Antibody mutations against a MerR family regulatory protein

An arginine on one of the target's helices stands out at this site, ringed by three aspartates of the starting antibody. The target is a MerR HTH family regulatory protein from Pyrinomonas, possibly a single domain of it.

Target sequence: MTTTAFVRLTDFDLDEPLAIEEVAEATGAHERLLHRLVQSGLLEAIWNEAGKPMLTTRTMLRFRRMQRLHRDLGVNFAGAAVILDLLDRIEQMRRELDNLHEKF

Starting antibody Fv: VH: QVQLVQSGAEVRKPGASVTVSCKTSGYTFTDFGIVWVRQAPGQGLEWMGVIQLGRGNKYFAQKFKGRVTLTRDTSTSTVFMELSSLRSDDTAIYYCARDDDGFDDSIGSGSLDFWGQGTLVTVSS VL: DIVMTQSPLSLPVTPGEAASISCRSSQSVVFLNNMTLLDWYLQKPGQSPQLLIYLASIRDTGVPHRFSGSGSGTEFTLKISRVEAEDVGVYYCMQSVSPPTFGQGTKVEIK

Predicted starting complex, target first:
């Protein structure tokens, strides 16, 4: 799971903006869900010059992880966001531990 | 092609019960909710209740609590609405509609994006 | 329950004319600080209702651009920039913050 996601992240321009319609197509989610997640603050959006919301590739990949947690564990999207934040913190701590081991 | 197909018209006497079915197709049944809405002749829309098919949650408008039972059959992708203790003012067209996110309580109720054709229920003596 | 009040209840229009329908809620329909859970539906004669607008202002897929929604808090408007014959029917607003409730409907018809 985490190894495959990590490889995919290195294959993309993570800051490339995508339209809501493009993210919906790529993820199989309906545009209405994406608009709700942006309005609720659970997904971070950038607004283009026309005032339309855009999602970065990084945000789309985070949404795919939220979809899996929502479907596979039955957590709501807010819970999925918390789980992802905790997983990110665990990975950060693992890297800090590895750096300490390398010094010794 | 999402479709919601409802059972045919029903006639009942006051005090009886009626069950209306809503067969769904064209999507994953458990990913969404089904809402029931009724419309009395010449009147507006009235929200009755919802069954979330993934989480199993049910919620009813206060007016219908105790009289409406919502059930499902996952093997046939069908939802059933039973209305009991019928009165003449229950005469209406009953619609099922798909709730587009199955009620994720962290992002509110969904919109009703696909509707069945409606089922006329007539209550008369 | 949140009471949704629409005005006008009847709106005769000439084809090509703009139309405006208002909807007022008895309480705010904003969920979790920033989500406006306000939908607009059209019921054409003899048909089931269909979703037009969600989140107060976002058109559902396939809805013509002549339809636009606006408003916030407790006051909402649906506008049709140039009414066509196919736009005839009853328009309903619906809030979904608490037990969902519909407005009374606004009947749009050709005069």
């Amino acid at each position: 799971m985490t190894t495959t996601a990590f490889v995919r992240l290195t294959d993309f321009d993570l800051d490339e903006p995508l339209a809501i319609e493009e993210v919906a197509e790529a993820t199989g989610a309906h545009e209405r869900l994406l608009h709700r997640l942006v309005q609720s603050g659970l997904l971070e959006a950038i607004w283009n010059e026309a005032g339309k919301p855009m999602l970065t590739t990084r945000t789309m990949l985070r949404f795919r992880r939220m979809q899996r947690l929502h479907r596979d564990l039955g957590v709501n999207f807010a819970g999925a966001a918390v789980i992802l934040d905790l997983l990110d913190r665990i990975e950060q701590m693992r890297r800090e531990l590895d750096n300490l081991h390398e010094k010794f | 092609q999402v479709q919601l197909v409802q059972s045919g018209a029903e006639v009942r006497k006051p005090g009886a019960s009626v069950t209306v079915s809503c067969k769904t197709s064209g999507y994953t049944f458990t990913d969404f909710g089904i809402v029931w809405v009724r419309q009395a002749p010449g009147q507006g829309l009235e929200w009755m209740g919802v069954i979330q098919l993934g989480r199993g949650n049910k919620y009813f408008a206060q007016k219908f609590k105790g009289r409406v039972t919502l059930t499902r059959d996952t093997s046939t992708s069908t939802v059933f609405m039973e209305l009991s203790s019928l009165r003449s003012d229950d005469t209406a067209i009953y619609y099922c509609a798909r709730d587009d996110d199955g009620f994720d309580d962290s992002i509110g109720s969904g919109s009703l994006d696909f509707w069945g054709q409606g089922t006329l229920v007539t209550v008369s003596s | 329950d949140i009471v949704m009040t629409q005005s006008p209840l009847s709106l005769p229009v000439t084809p090509g004319e703009a139309a405006s329908i208002s909807c007022r809620s008895s309480q705010s329909v904003v969920f979790l600080n920033n989500m406006t859970l306000l939908d607009w539906y059209l019921q054409k004669p003899g048909q089931s209702p269909q979703l037009l607008i969600y989140l107060a202002s976002i058109r559902d897929t396939g809805v013509p651009h002549r339809f636009s929604g606006s408003g916030s808090g407790t006051e909402f408007t649906l506008k049709i920039s140039r009414v066509e014959a196919e736009d005839v029917g009853v328009y309903y607003c619906m809030q979904s913050v608490s037990p969902p409730t519909f407005g009374q409907g606004t009947k749009v018809e050709i005069k």

HC and LC mark the antibody's heavy and light chains, each numbered sequentially; residues without either mark belong to the target. The ringed arginine is Arg32. All structures and binding changes here are computed predictions, not measurements. Each candidate is compared with the parent sequence, the best design up to that point.

1. LC Met35, in CDR-L1, rests against Arg36, Gln39 and Ser40. Is predicted complex formation favoured or disfavoured by LC M35Q? Disfavoured. Glutamine keeps Gln39 and Ser40 but loses Arg36, perhaps because a polar amide suits the arginine's hydrocarbon stem less well than methionine does.

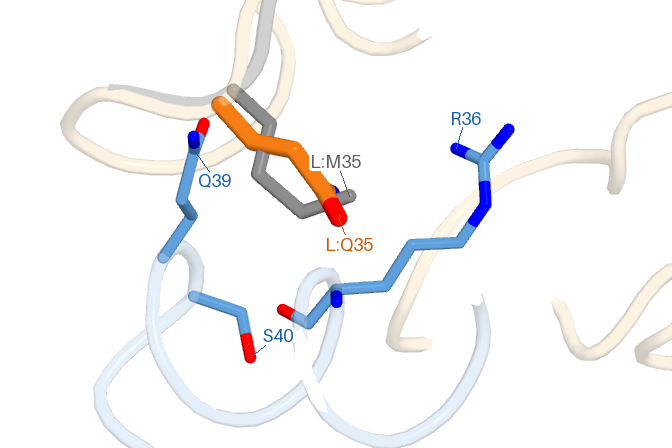
LC M35Q beside Arg36, Gln39 and Ser40, with the old side chain gray, the new one orange and target residues blue. Here and below, any dashes link polar atoms that lie close in one sampled model; the description keeps to bonds found in a majority of the models.

2. In CDR-H3, HC Asp104 hydrogen-bonds to His70 and the Phe77 backbone, and HC Gly108 grazes Arg36. In CDR-L2, LC Ile58 contacts His35 and LC Asp60 pairs with Arg32. Are HC D104R, HC G108A, LC I58G and LC D60E together harmful or helpful to the modelled complex? Very harmful. No reliable pose emerges. The charge reversal at HC 104 is a plausible cause, but it is not isolated.

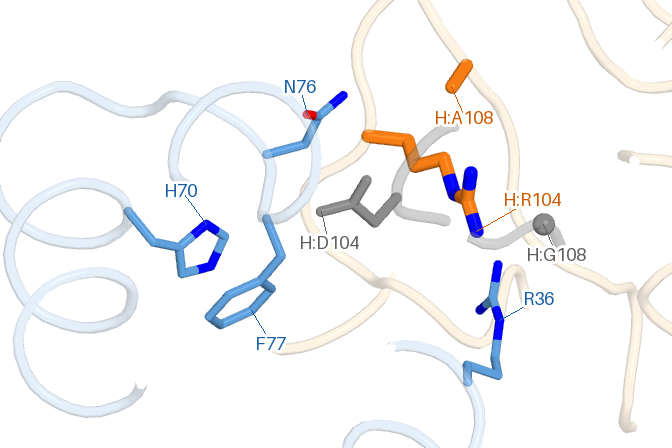
HC D104R and HC G108A with Arg36, His70, Asn76 and Phe77.

3. HC Ser106 nestles against Asn76 and Ala78, hydrogen-bonding to the backbone of Phe77 and Ala78. Would HC S106N be a step backward? Yes, predicted binding worsens. Asparagine holds no lasting contact, and the bonds from HC Asp104 to His70 and HC Asp105 to Asn76 disappear. The target loop probably leaves room only for a small side chain.

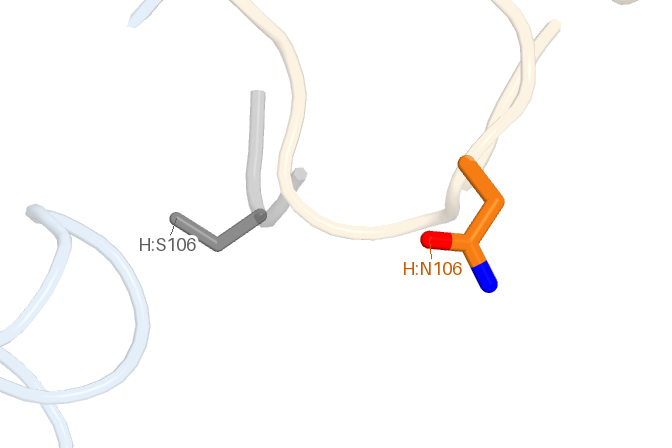
HC S106N, with the old binder overlaid on the new pose and no target residue near enough to draw.

4. HC Asp113, in CDR-H3, forms a salt bridge with Arg32. In which direction does HC D113E shift predicted affinity? Downward. The bridge survives, HC Asp101 gains one with Arg36, HC Arg55 bonds to the Gly74 backbone, and HC Arg98 is no longer close to the like-charged Arg32. These apparently favourable changes leave the decline unexplained.

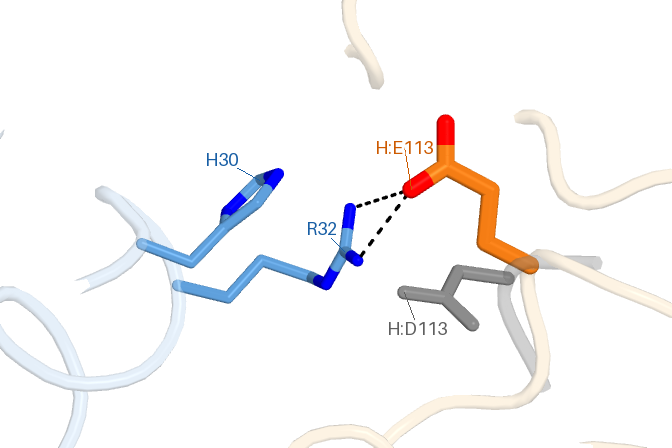
HC D113E near His30 and Arg32.

5. LC Asn34 hydrogen-bonds to the Gln39 backbone. Does LC N34L favour or disfavour the predicted complex? It disfavours it, and the antibody's placement becomes uncertain. Leucine's side chain cannot hydrogen-bond and may also suit this turn of CDR-L1 poorly.

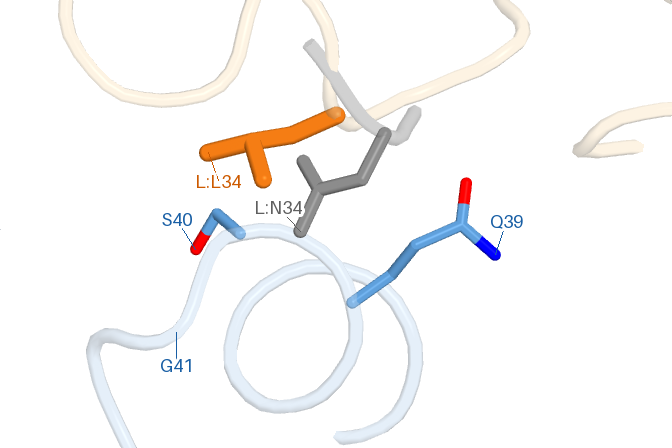
LC N34L with Gln39, Ser40 and Gly41.

6. LC Asp60 makes a salt bridge with Arg32. Is LC D60N expected to harm or help the complex? Harm it. No dependable pose is found. Since asparagine is nearly the same shape as aspartate, the negative charge probably matters.

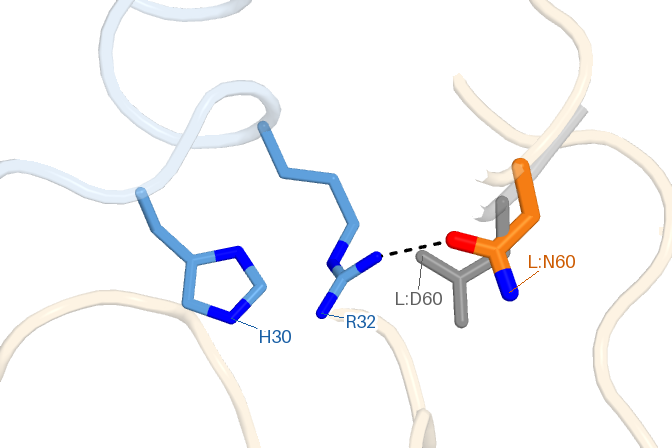
LC D60N near His30 and Arg32.

7. HC Ile107, in CDR-H3, lies against Arg36 and Leu37, and its backbone hydrogen-bonds to Arg36. Would HC I107L set predicted binding back? No, it is a step forward, and the mutation joins the parent sequence. Leucine retains only the Leu37 contact. Its branch point, farther from the backbone, may fit this hydrophobic spot better, though the contacts alone do not show why.

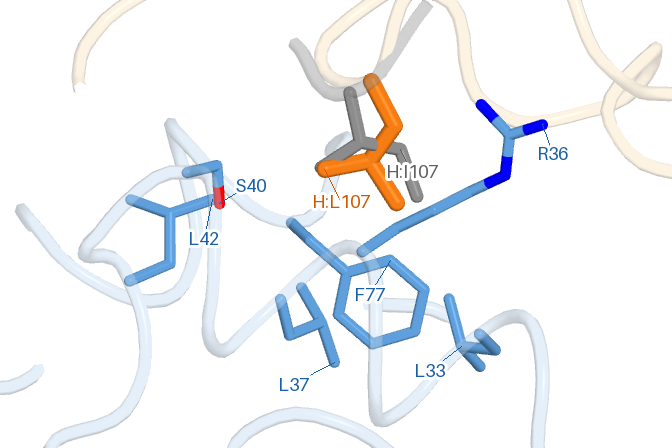
HC I107L among Leu33, Arg36, Leu37, Ser40, Leu42 and Phe77.

8. LC Asn33, in CDR-L1, has no stable contact with the target. Which way should LC N33K move affinity? Downward; predicted affinity drops. Lysine merely brushes Gln39 and Ser40, which offers no clear reason for the loss.

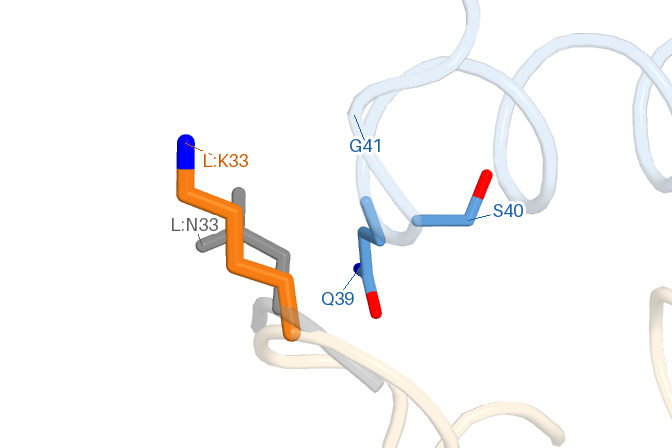
LC N33K beside Gln39, Ser40 and Gly41.

9. HC Asp101, in CDR-H3, makes no lasting target contact. Is modelled complex formation favoured or disfavoured by HC D101N? Favoured, so the mutation is carried forward. Asparagine only skims Arg36. The benefit may be indirect, since removing a charge could ease repulsion within this aspartate-rich loop.

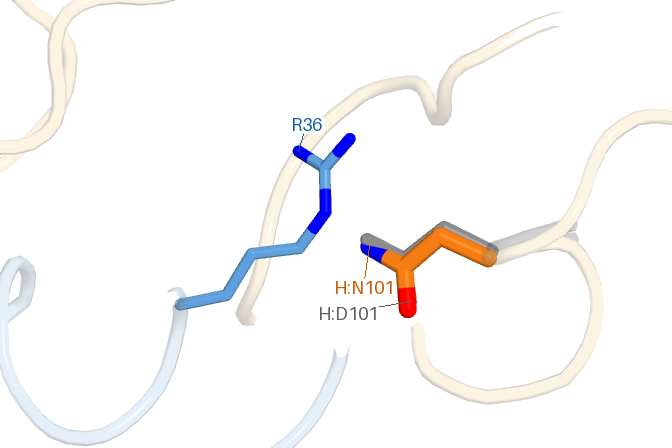
HC D101N next to Arg36.

10. HC Gly54, in CDR-H2, is clear of the target, HC Asp100 bridges Arg32 and Arg36, HC Asn101 skims Arg36, and LC Asn34 bonds to Gln39, backbone to backbone. Are HC G54L, HC D100E, HC N101D and LC N34S jointly harmful or helpful? Harmful, in the prediction. HC Glu100 keeps its bridge to Arg32 and reaches His30 and Leu33, but loses Arg36, as does HC Ser111. LC Ser34 touches Ser40 in place of Gln39. These losses may outweigh the new contacts, and the candidate also undoes HC D101N, so no single mutation can be blamed.

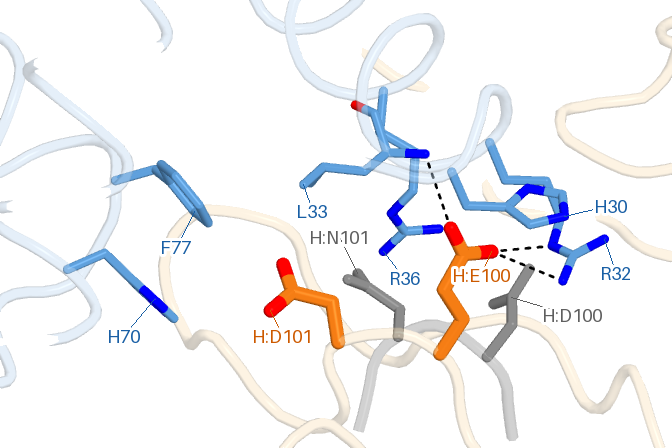
HC D100E and HC N101D with His30, Arg32, Leu33, Arg36, His70 and Phe77.

11. HC Phe103, in CDR-H3, leans on Leu33. Would HC F103D be a step backward? No, more like standing still for predicted binding, and the parent sequence stays. Aspartate makes no steady contact, suggesting that the ring contributes little.

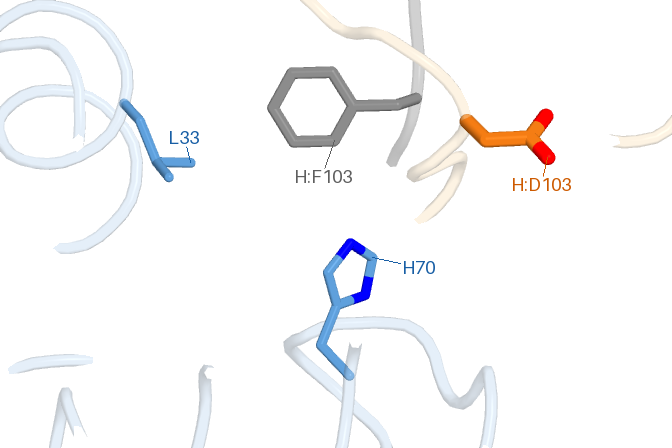
HC F103D with Leu33 and His70.

12. HC Gly54 has no target partner, HC Phe103 contacts Leu33, the HC Ser109 backbone bonds to Arg36, and LC Leu32 meets Ser40. In which direction do HC G54K, HC F103D, HC S109G and LC L32M shift predicted affinity? Upward; all four enter the parent sequence. LC Met32 reaches Leu42 as well as Ser40, and LC Asn33 gains a bond to the Gln39 backbone. HC Asp103 grazes His70, while HC Lys54 and HC Gly109 hold no contact. A closer CDR-L1 fit is a plausible explanation, but the credit belongs to the group.

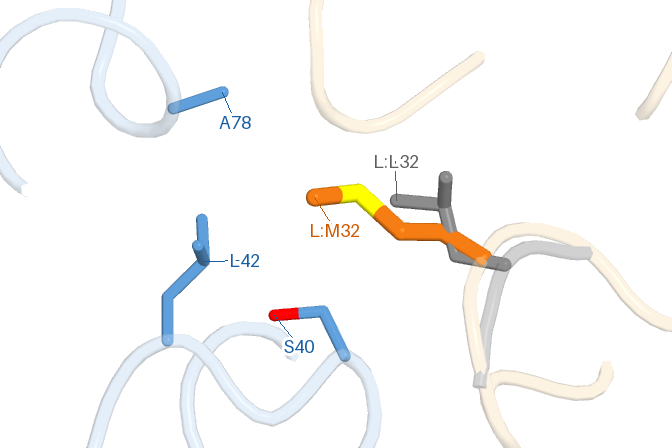
LC L32M with Ser40, Leu42 and Ala78.

13. HC Asp103 grazes His70, and HC Asp104 sits against His70, Asn76 and Phe77. LC Asn33 bonds to Gln39, and LC Leu55, in CDR-L2, covers His35, Arg36 and Gln39. Do HC D103N, HC D104R, LC N33D and LC L55V favour or disfavour the predicted complex? They strongly disfavour it, leaving no trustworthy pose. HC D104R is shared with candidate 2, which deepens suspicion without proving it responsible.

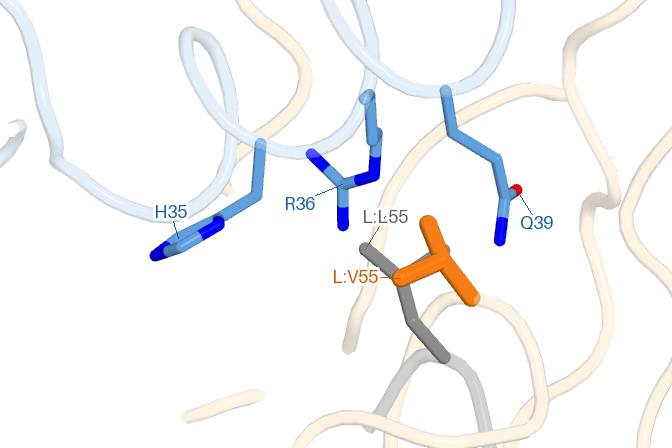
LC L55V beside His35, Arg36 and Gln39.

14. HC Asn57, in CDR-H2, does not engage the target. Is HC N57R harmful or helpful? Neither; it is predicted to be roughly neutral and is not kept. Arginine finds no partner either, so the position probably lies outside the interface.

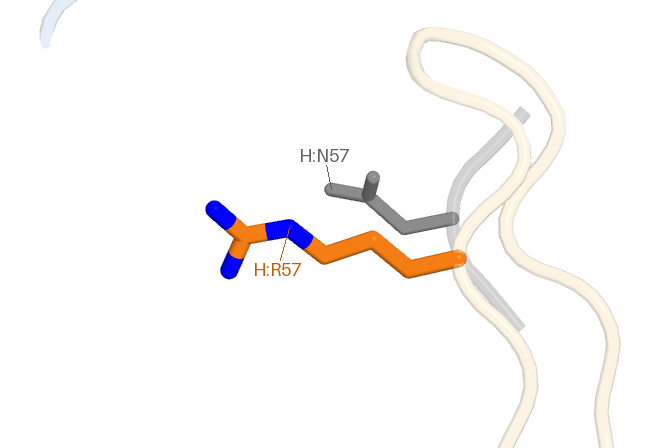
HC N57R, with no target residue close enough to show.

15. LC Leu55 lies across His35, Arg36 and Gln39. Would LC L55F be a step backward? Yes, predicted binding worsens sharply. Phenylalanine touches the same residues, and HC Leu107 and HC Gly109 pick up Arg36. However, LC Met32 loses Ser40 and Leu42, and LC Asn33 loses its Gln39 bond. The bulkier ring may lever CDR-L1 away from the target.

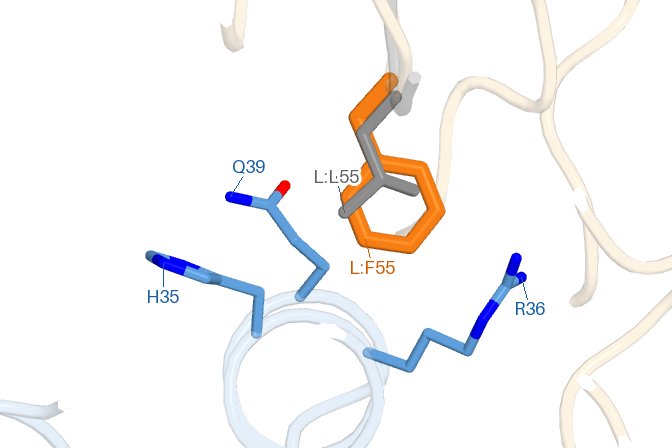
LC L55F against His35, Arg36 and Gln39.

16. HC Asp100 pairs with Arg32 and Arg36, HC Asp103 brushes His70, HC Leu107 contacts Leu37, and LC Leu55 covers His35, Arg36 and Gln39. Where do HC D100F, HC D103E, HC L107I and LC L55P send predicted affinity? Steeply downward, with no credible pose. Lost salt bridges, a proline in CDR-L2 and the reversal of HC I107L could all contribute.

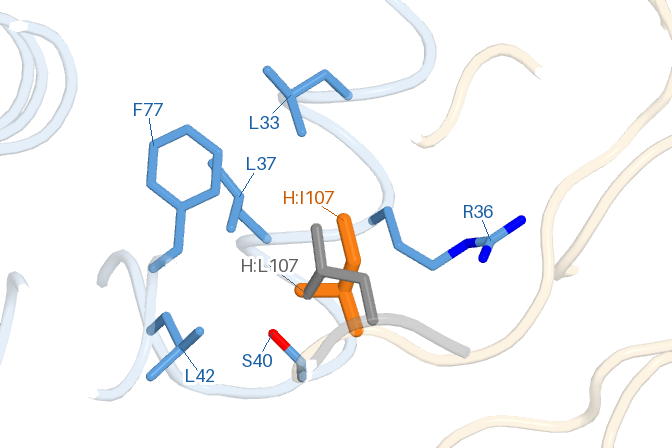
HC L107I amid Leu33, Arg36, Leu37, Ser40, Leu42 and Phe77.

17. LC Asn33 now bonds to the Gln39 backbone and touches Ser40. Is complex formation favoured or disfavoured by LC N33K in this setting? Neither; predicted formation is essentially unaffected, and the parent sequence stands. Lysine keeps Ser40 but drops the hydrogen bond, which therefore seems dispensable. The contrast with candidate 8 suggests that the surrounding sequence matters.

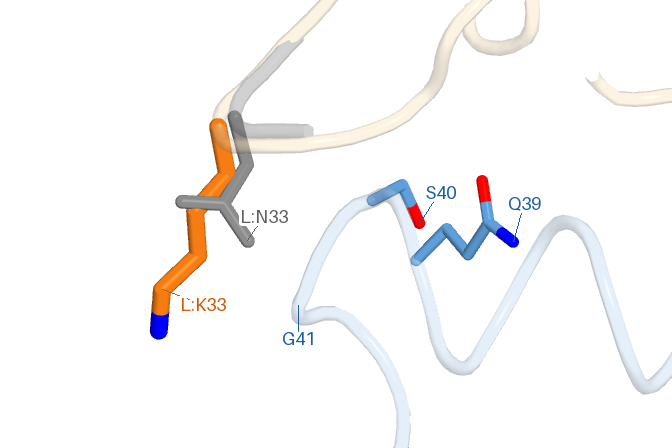
LC N33K near Gln39, Ser40 and Gly41.

18. HC Asp100 forms salt bridges with Arg32 and Arg36. Is HC D100Q harmful or helpful to the modelled complex? Harmful. Glutamine hydrogen-bonds to Arg32, and HC Asn101 and HC Gly109 engage Arg36, but neutral contacts apparently cannot replace a carboxylate shared between the arginines.

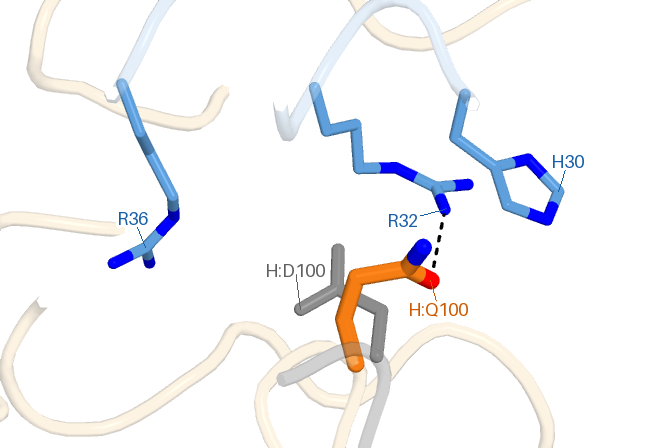
HC D100Q with His30, Arg32 and Arg36.

The best design overall is candidate 12, carrying HC G54K, D101N, F103D, I107L and S109G, plus LC L32M. It is predicted to bind far better than the starting antibody, with moderate confidence in the modelled interface.

Final sequence: VH: QVQLVQSGAEVRKPGASVTVSCKTSGYTFTDFGIVWVRQAPGQGLEWMGVIQLKRGNKYFAQKFKGRVTLTRDTSTSTVFMELSSLRSDDTAIYYCARDDNGDDDSLGGGSLDFWGQGTLVTVSS VL: DIVMTQSPLSLPVTPGEAASISCRSSQSVVFMNNMTLLDWYLQKPGQSPQLLIYLASIRDTGVPHRFSGSGSGTEFTLKISRVEAEDVGVYYCMQSVSPPTFGQGTKVEIK

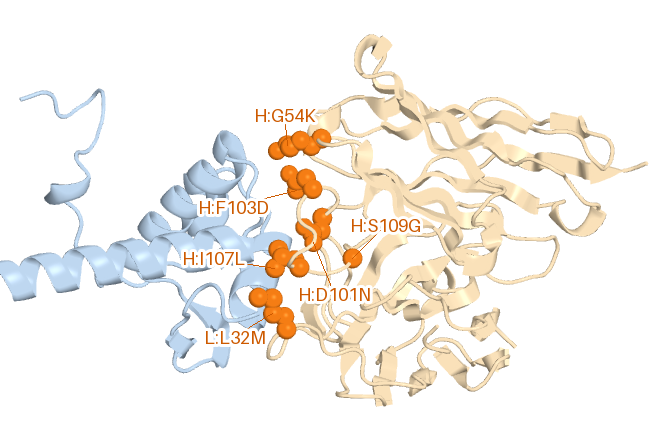
The whole final complex, target in pale blue and antibody in pale orange, with side chains that differ from the start as orange spheres.

The predictions favour aspartates around Arg32, at HC 100, HC 113 and LC 60, with HC Asp100 also reaching Arg36. Neutral amides at HC 100 or LC 60, or a longer acid at HC 113, fare worse, whereas nearby HC 101 prefers asparagine. Along the target loop at Asn76 to Ala78, they favour a small serine at HC 106 beside HC Asp104 and HC Asp105. Arginine at HC 104 is best avoided, though it appears only in combinations.

The helix face from His35 to Ser40 suits moderately sized hydrophobic side chains: leucine at HC 107 and LC 55, and methionine at LC 35. LC Met32 extends this cover to Leu42, and LC Asn34 holds the Gln39 backbone. The predictions argue against an aromatic ring at LC 55, glutamine at LC 35 and leucine at LC 34, while HC 57 and HC 103 appear tolerant of change.